# Fitting a nanobody to the omega subunit of RNA polymerase

This site on DNA-directed RNA polymerase subunit omega poses a mixed chemical problem. On its helices, hydrophobic side chains lie among lysine and arginine, while the neighbouring loop mixes greasy and acidic residues along an accessible backbone. A binder has to cover the nonpolar surface without leaving buried polar groups short of partners.

Target sequence: MLEPSIDLLQTKINSKYTLVTLSAKRARQISETKKVLVDNPKSHKYVGMALEEVYAEKLYLEEELSI

Starting nanobody: QVQLVESGGGSVQAGGSLRLSCAASGYTSNIILTAWFRQAPGKGDERVAVIDTVLGKPNYADSVKGRFTISQDNAKNTVYLQMNSLKPEDTALYYCASLVLGDNGRLKYNWGQGTQVTVSS

Computed backbone of the complex, before any changes:
């Protein structure tokens, strides 16, 4: 009943504005954990590493679990 | 996790205004964006407005442009929907959802329970 369409939400994830916010938040996580989801990142900056993760499709929407 | 609580719903006459609030609690620093949705009787869900946490750039459905304004107060972890010039067709259950970034790179939406808005002729 209170479950909106996932397709409506997914179109916003590919927005360039969401990319900026996602990259900034992910870069902060990387700075804290020091764990990057791509092998041998080329960037020396955390935000660059986050962008590499986005291009490699390592950041994606989790399916809802019924459990 | 992140918990969302909506408030501010109620009944108003056409042409009136209401302000909805979506208060977030828990691990709110990982919220990427927050959106308002509505579900009218007999219709599917409609994404009404979206705002992202960092840039604060709003986006609106065509049906509400110029009448609704989404905003956020990050210090209070609260997102607002100012609804002006309300019409009977705006009658719906309004609920918010926040997209949350997990530390494993997974993104998940968290949903509120909703607040009813009823606009009478």

All structures and outcomes here are computed predictions, untested by experiment. Numbering runs sequentially along each chain, without an antibody scheme. Each candidate is made from and compared with the template, the best design so far, and mutations are always in the binder.

In the starting model, CDR1 and CDR2 sit against the target helix around T21 and K25. CDR3 pairs its backbone with target Y60 and E62, and the framework meets the target's N-terminal region.

## D103->L + K108->R + Y109->W

In CDR3, D103 grazes target R26 and Q29, K108 grazes target L61 and E62, and Y109 rests on target L9 and L61. The candidate is predicted to bind better and becomes the template.

L103 lies against target Q29 and makes a backbone hydrogen bond to R26. R108 remains peripheral, while W109 keeps only the contact with target L9. Leucine may suit the aliphatic part of the glutamine, but the three contributions cannot be separated.

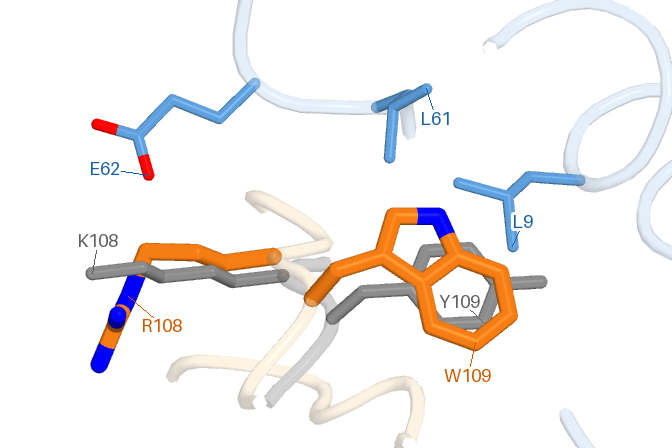
Y109->W and K108->R near target L9, L61 and E62, with old side chains gray, new ones orange and target residues blue. Here and below, any dashes link polar atoms that lie close in one sampled model; the text goes by what most predictions agree on, which may be fewer bonds.

## D52->S + L55->Y + L103->I

In CDR2, D52 hydrogen-bonds to target T21 and L55 covers target Y17 and V20; in CDR3, L103 meets target R26 and Q29. The modelled interaction gets weaker, and the template stays.

No reliable pose emerges, so there are no new contacts to interpret. Serine may be too short to stand in for the aspartate, though either other mutation could be responsible.

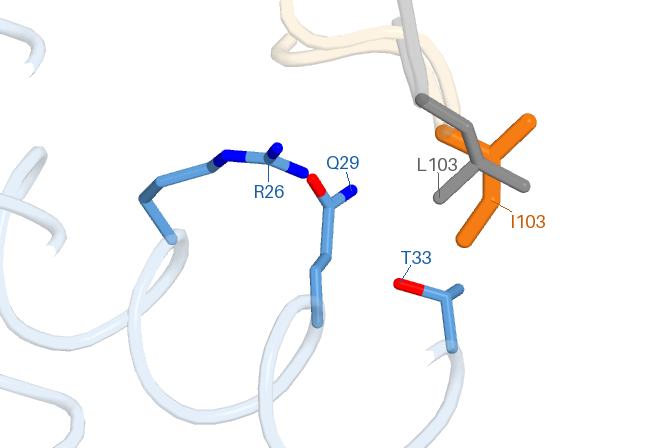
L103->I beside target R26, Q29 and T33.

## I32->V

I32 of CDR1 sits against T21, L22 and K25 on the target helix. Predicted binding is about the same, and the mutation is not kept.

Valine, one carbon smaller, retains only target T21, while binder L107 picks up target L22. Such small compensations may explain the tolerance.

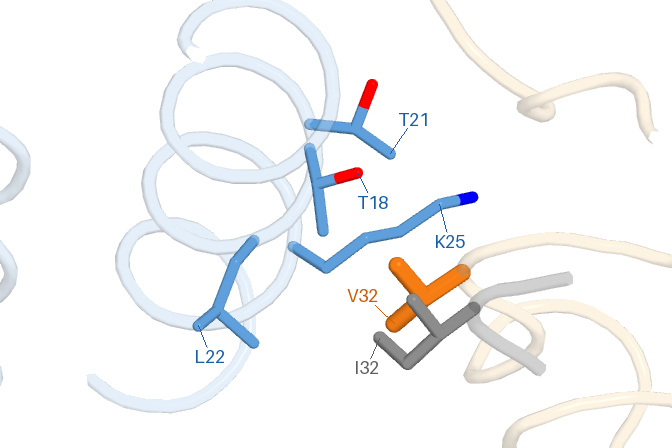
I32->V among target T18, T21, L22 and K25.

## V50->E + G105->V + R106->L

V50 of CDR2 touches target K12. In CDR3, G105 pairs backbone to backbone with target Y60, which R106 also leans on and hydrogen-bonds to. This candidate is predicted to bind far worse and is dropped.

The model cannot place it with confidence. Glycine allows backbone angles that valine resists, so disturbed pairing is plausible, but the new charge and lost arginine are also suspects.

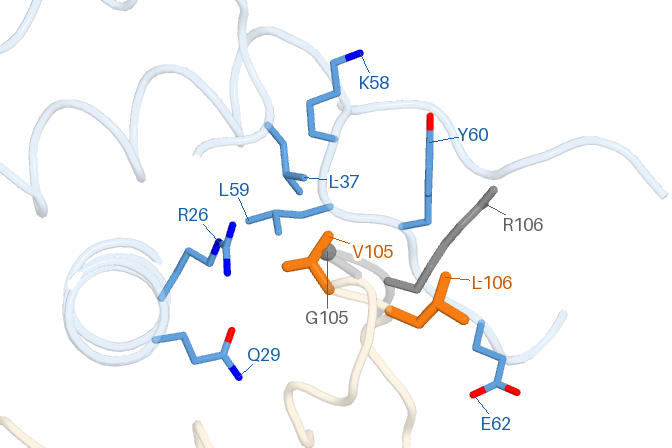
G105->V and R106->L near target K58, L59, Y60 and E62.

## S29->D + I32->V + G102->Y + N104->D

In CDR1, S29 makes a backbone hydrogen bond to target K25, and I32 touches target T21, L22 and K25. In CDR3, G102 and N104 only brush target Q29 and L37, respectively. The modelled interaction gets much stronger, and all four mutations enter the template.

D29 keeps the backbone bond, V32 contacts target T21 and L22, and Y102 and D104 stay marginal. The new carboxylates lie near target K25 and K58, so charge complementarity may help, and replacing glycine may stiffen CDR3. I32->V was neutral alone, which points to the other mutations or the combination.

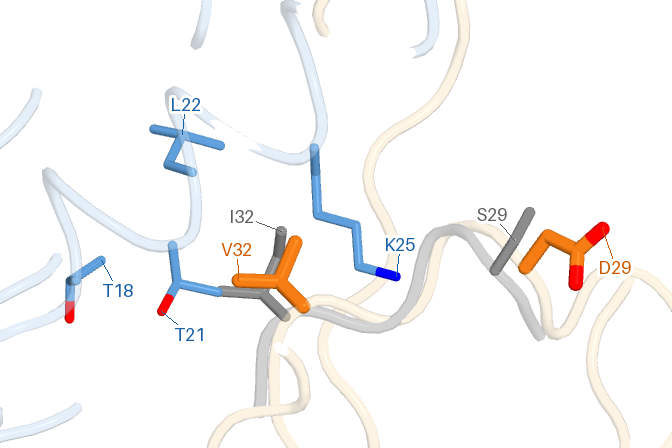
I32->V and S29->D with target T18, T21, L22 and K25.

## R108->W

R108 in CDR3 makes only glancing contact with target E62. With tryptophan the nanobody is predicted to bind worse, so arginine stays.

The indole does lie against E62, but binder L33 and L107 lose target I13 and L9, respectively. Beside this acidic stretch, positive charge is probably worth more than added surface.

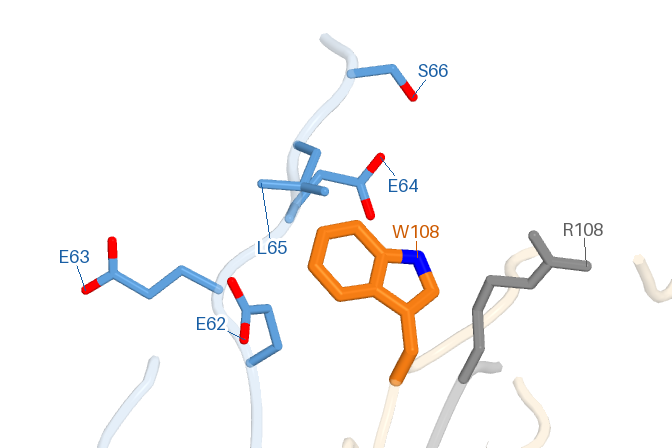
R108->W along target E62 to S66.

## N30->R + L99->R + L101->I + G105->E

N30 of CDR1 hydrogen-bonds to target Q29. In CDR3, L99 skirts target L9, I13 and L61, L101 nestles among target L22, K25, R26 and Q29, and G105 pairs with target Y60. The modelled interaction gets much weaker, and the template is retained.

No dependable complex results. Arginine near a hydrophobic patch, a reshaped leucine contact and loss of glycine could each contribute.

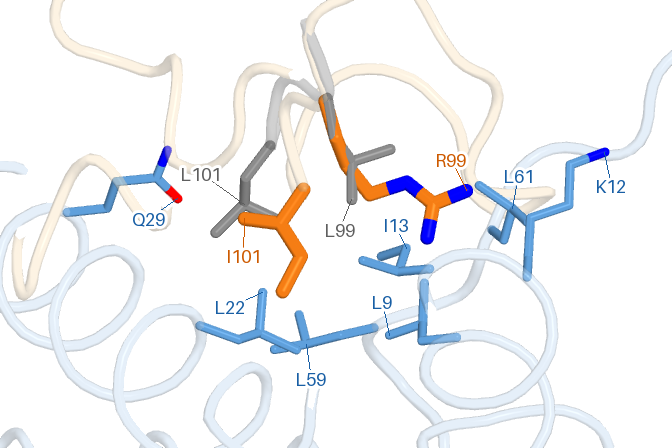
L101->I and L99->R, overlaid on the template's pose, near target L9, I13, L22, Q29 and L61.

## L33->I + D52->S + D104->N + G105->S

L33 of CDR1 touches target I13, and D52 of CDR2 hydrogen-bonds to target T21. In CDR3, D104 brushes target L37 and K58, while G105 pairs with target Y60. The candidate is predicted to bind far worse and is set aside.

Its pose is uncertain, despite the modest chemical changes. Even serine may be too much at position 105, although removing two negative charges could also matter.

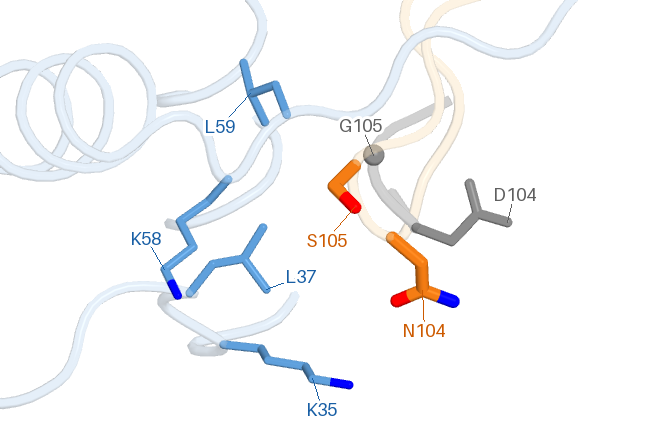
G105->S and D104->N near target K35, L37, K58 and L59.

## L107->S

L107 in CDR3 pairs its backbone with target Y60 and E62 and packs against target L9, L22, Y60 and L61. The modelled interaction gets much stronger, and S107 joins the template.

Serine preserves the pairing and adds a hydrogen bond to the backbone of target Y60. Elsewhere, binder L33 and F37 gain target I67 and L65, respectively, and V32 gains target K25. Some contacts go, including the bond from D52 to target T21. A small polar residue probably lets the target's C-terminal loop settle against the nanobody, outweighing the lost leucine packing.

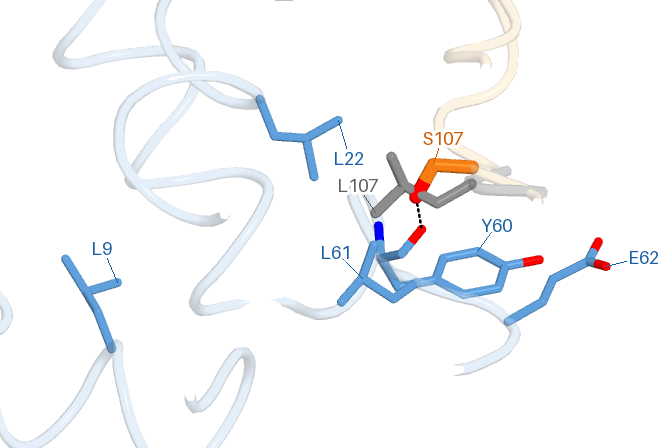
L107->S with target L9, L22, Y60, L61 and E62.

## N30->G + L55->F + K57->Y

N30 of CDR1 hydrogen-bonds to target Q29. In CDR2, L55 now lacks a steady partner, and K57 makes a backbone hydrogen bond to target Y17. Predicted binding hardly changes, so the template stands.

G30 loses the glutamine bond, F55 reaches target V20 and T21, and Y57 keeps the backbone bond. Gains and losses may cancel, or each may be small.

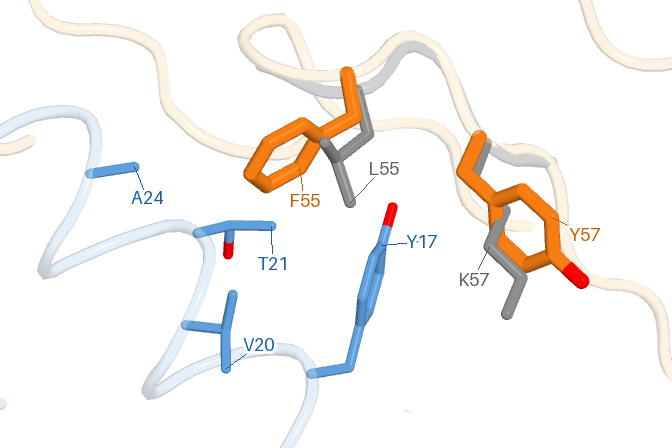
L55->F and K57->Y facing target Y17, V20, T21 and A24.

## L55->F

Here L55, with no persistent target contact, is the only residue changed. The modelled interaction is about as strong as before, and leucine stays.

Phenylalanine again covers target V20 and T21, suggesting that extra packing at this CDR2 edge is worth little.

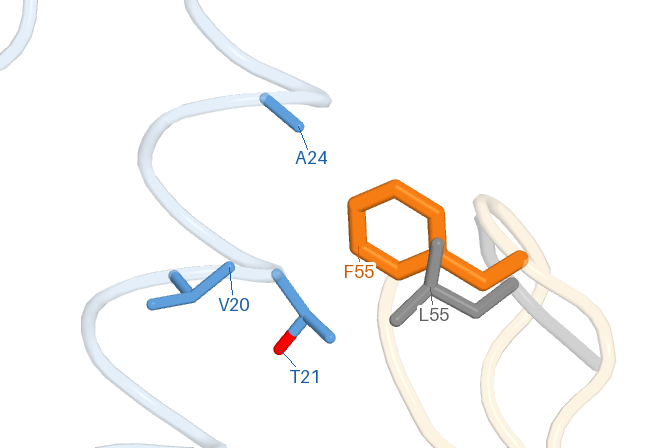
L55->F beside target V20, T21 and A24.

## V32->D

V32 in CDR1 rests on target T21, L22 and K25. The aspartate candidate is predicted to bind worse and is not kept.

D32 forms salt bridges with target K25 and R28 but gives up T21 and L22, and binder N30, R47 and T53 lose hydrogen bonds. The ion pairs probably cannot repay desolvating a carboxylate where valine and isoleucine both fit.

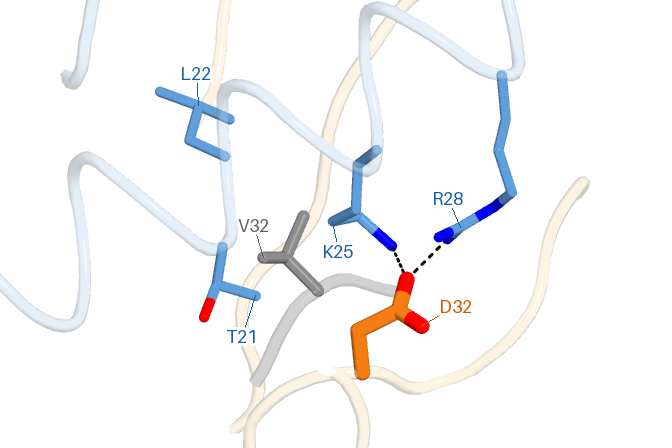
V32->D among target T21, L22, K25 and R28.

## L101->I + L103->I + G105->K + S107->Y

Within CDR3, L101 and L103 lie on the target helix around Q29, G105 pairs with target Y60, and S107 with target Y60 and E62. The modelled interaction becomes far weaker, leaving the template in place.

There is no trustworthy pose to inspect. Bulk at positions 105 and 107 may obstruct the backbone pairing, while beta-branched isoleucines may fit the helix less well.

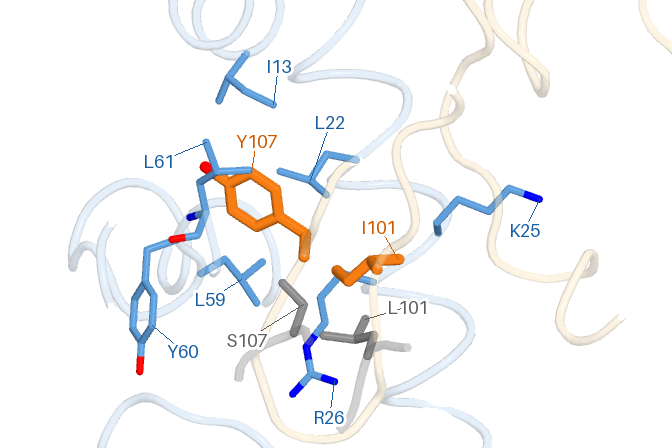
S107->Y and L101->I near target L22, K25, R26, Y60 and L61.

## Y102->I + L103->I + S107->N

In CDR3, Y102 grazes target Q29, L103 rests against it, and S107 bonds to the backbone of target Y60 and E62. This candidate is predicted to bind much worse and is discarded.

The model finds no convincing arrangement. Asparagine is polar but larger than serine, so size may matter at 107, though the isoleucines confound that reading.

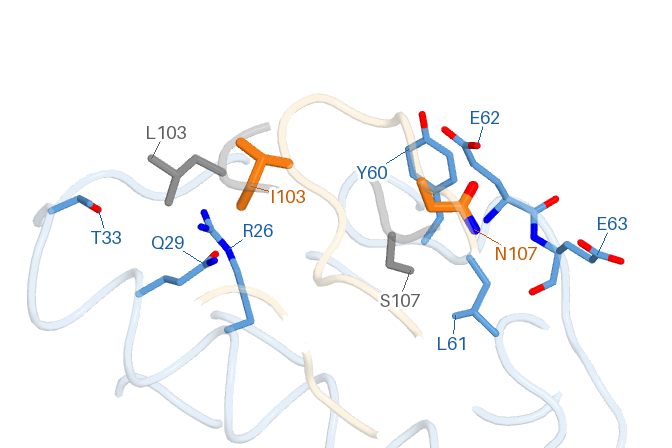
S107->N and L103->I, overlaid on the template's pose, near target R26, Q29, Y60 and E62.

## S107->F

S107, the CDR3 partner of the backbone at target Y60 and E62, now changes alone. The modelled interaction gets much weaker, so serine stays.

Phenylalanine keeps the pairing and touches target L22, L59, Y60 and L61, but serine's extra hydrogen bond disappears and the pose shifts. Binder V32, L33 and F37 lose the very contacts they gained with serine. This supports the idea that bulk here compromises the wider fit.

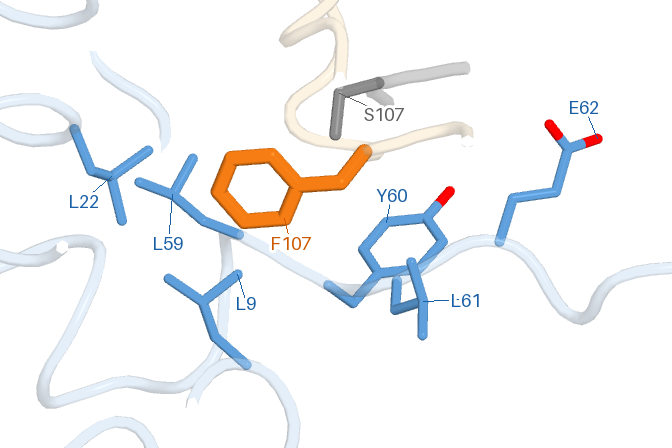
S107->F with target L22, L59, Y60, L61 and E62.

## V54->Q

V54 in CDR2 touches target T21 and A24. Predicted binding is essentially unchanged, and valine is retained.

Glutamine contacts target A24 and K25, while binder T53 loses its hydrogen bond to that lysine. The position seems able to trade one modest contact for another.

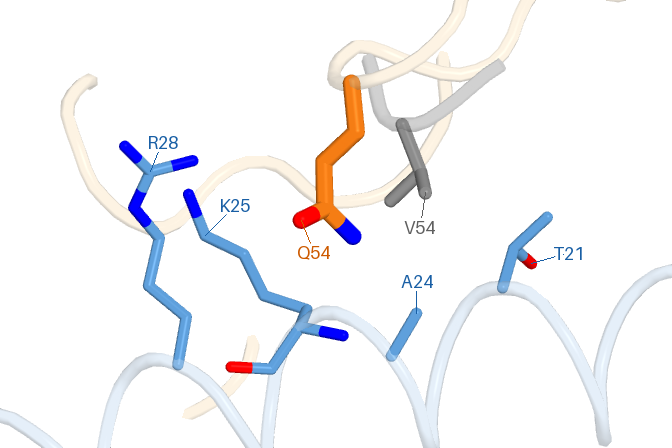
V54->Q near target T21, A24, K25 and R28.

## D29->M

In this template, D29 of CDR1 only brushes target K25. The candidate is predicted to bind about equally well and is not adopted.

Methionine is just as peripheral, suggesting that the charge here is dispensable in the present pose.

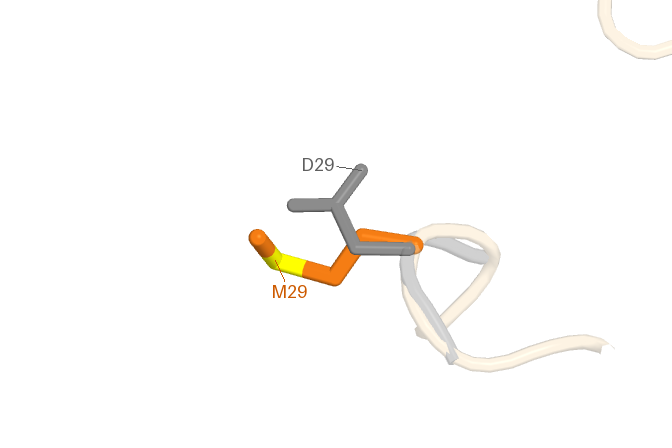
D29->M, with no target residue close enough to be drawn.

## I31->L + L101->F + G105->E

I31 of CDR1 grazes target K25. In CDR3, L101 fits among target L22, K25, R26 and Q29, and G105 pairs with target Y60. The modelled interaction gets far weaker, and the template is kept.

Without a reliable pose, the cause remains open. Phenylalanine may crowd the helix, and every candidate replacing G105 fares much worse, though none changes it alone.

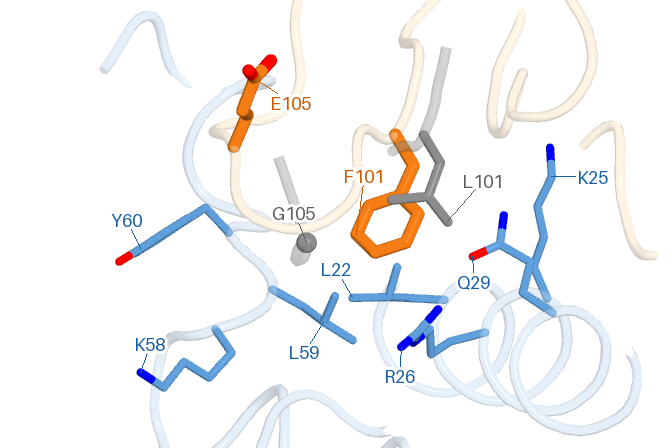
L101->F and G105->E near target L22, K25, R26, Q29 and Y60.

## The resulting design and what the target wants

The best design is the L107->S candidate, predicted to bind far better than the start, with a confidently modelled interface. It carries S29->D + I32->V + G102->Y + D103->L + N104->D + L107->S + K108->R + Y109->W.

Final sequence: QVQLVESGGGSVQAGGSLRLSCAASGYTDNIVLTAWFRQAPGKGDERVAVIDTVLGKPNYADSVKGRFTISQDNAKNTVYLQMNSLKPEDTALYYCASLVLYLDGRSRWNWGQGTQVTVSS

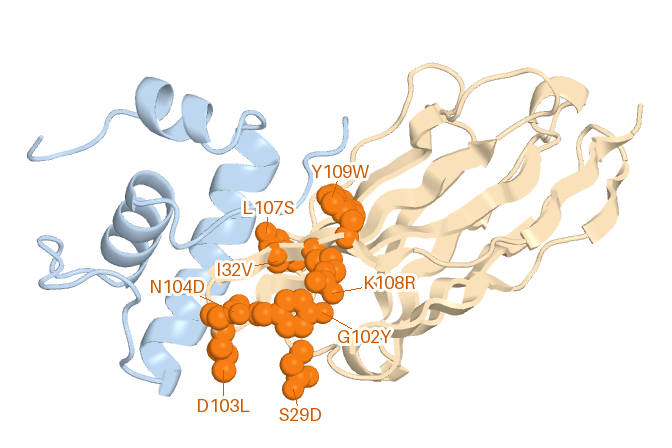
The whole final complex, with the target pale blue, the binder pale orange and side chains that differ from the start as orange spheres.

The predictions favor a CDR3 that pairs its backbone with target Y60 and E62 through small residues. Serine at 107 has the clearest support; glycine at 105 is supported only by combined mutations. Alongside them, binder R106 and R108 form salt bridges with target E62, and hydrophobic L33, F37, W109 and W111 receive the target's tail at L65 and I67.

Against the target helix, the predictions favor a compact aliphatic residue at binder position 32 and, less certainly, leucines at 101 and 103 and aspartate at 52, which finally hydrogen-bonds to target Y17. Binder positions 29, 54 and 55 tolerate the single mutations tried.

They argue against bulk at 107, a carboxylate at 32, tryptophan at 108 and probably any side chain at 105. On this modelled surface, added packing or a new salt bridge is a poor trade when it disturbs the fit elsewhere.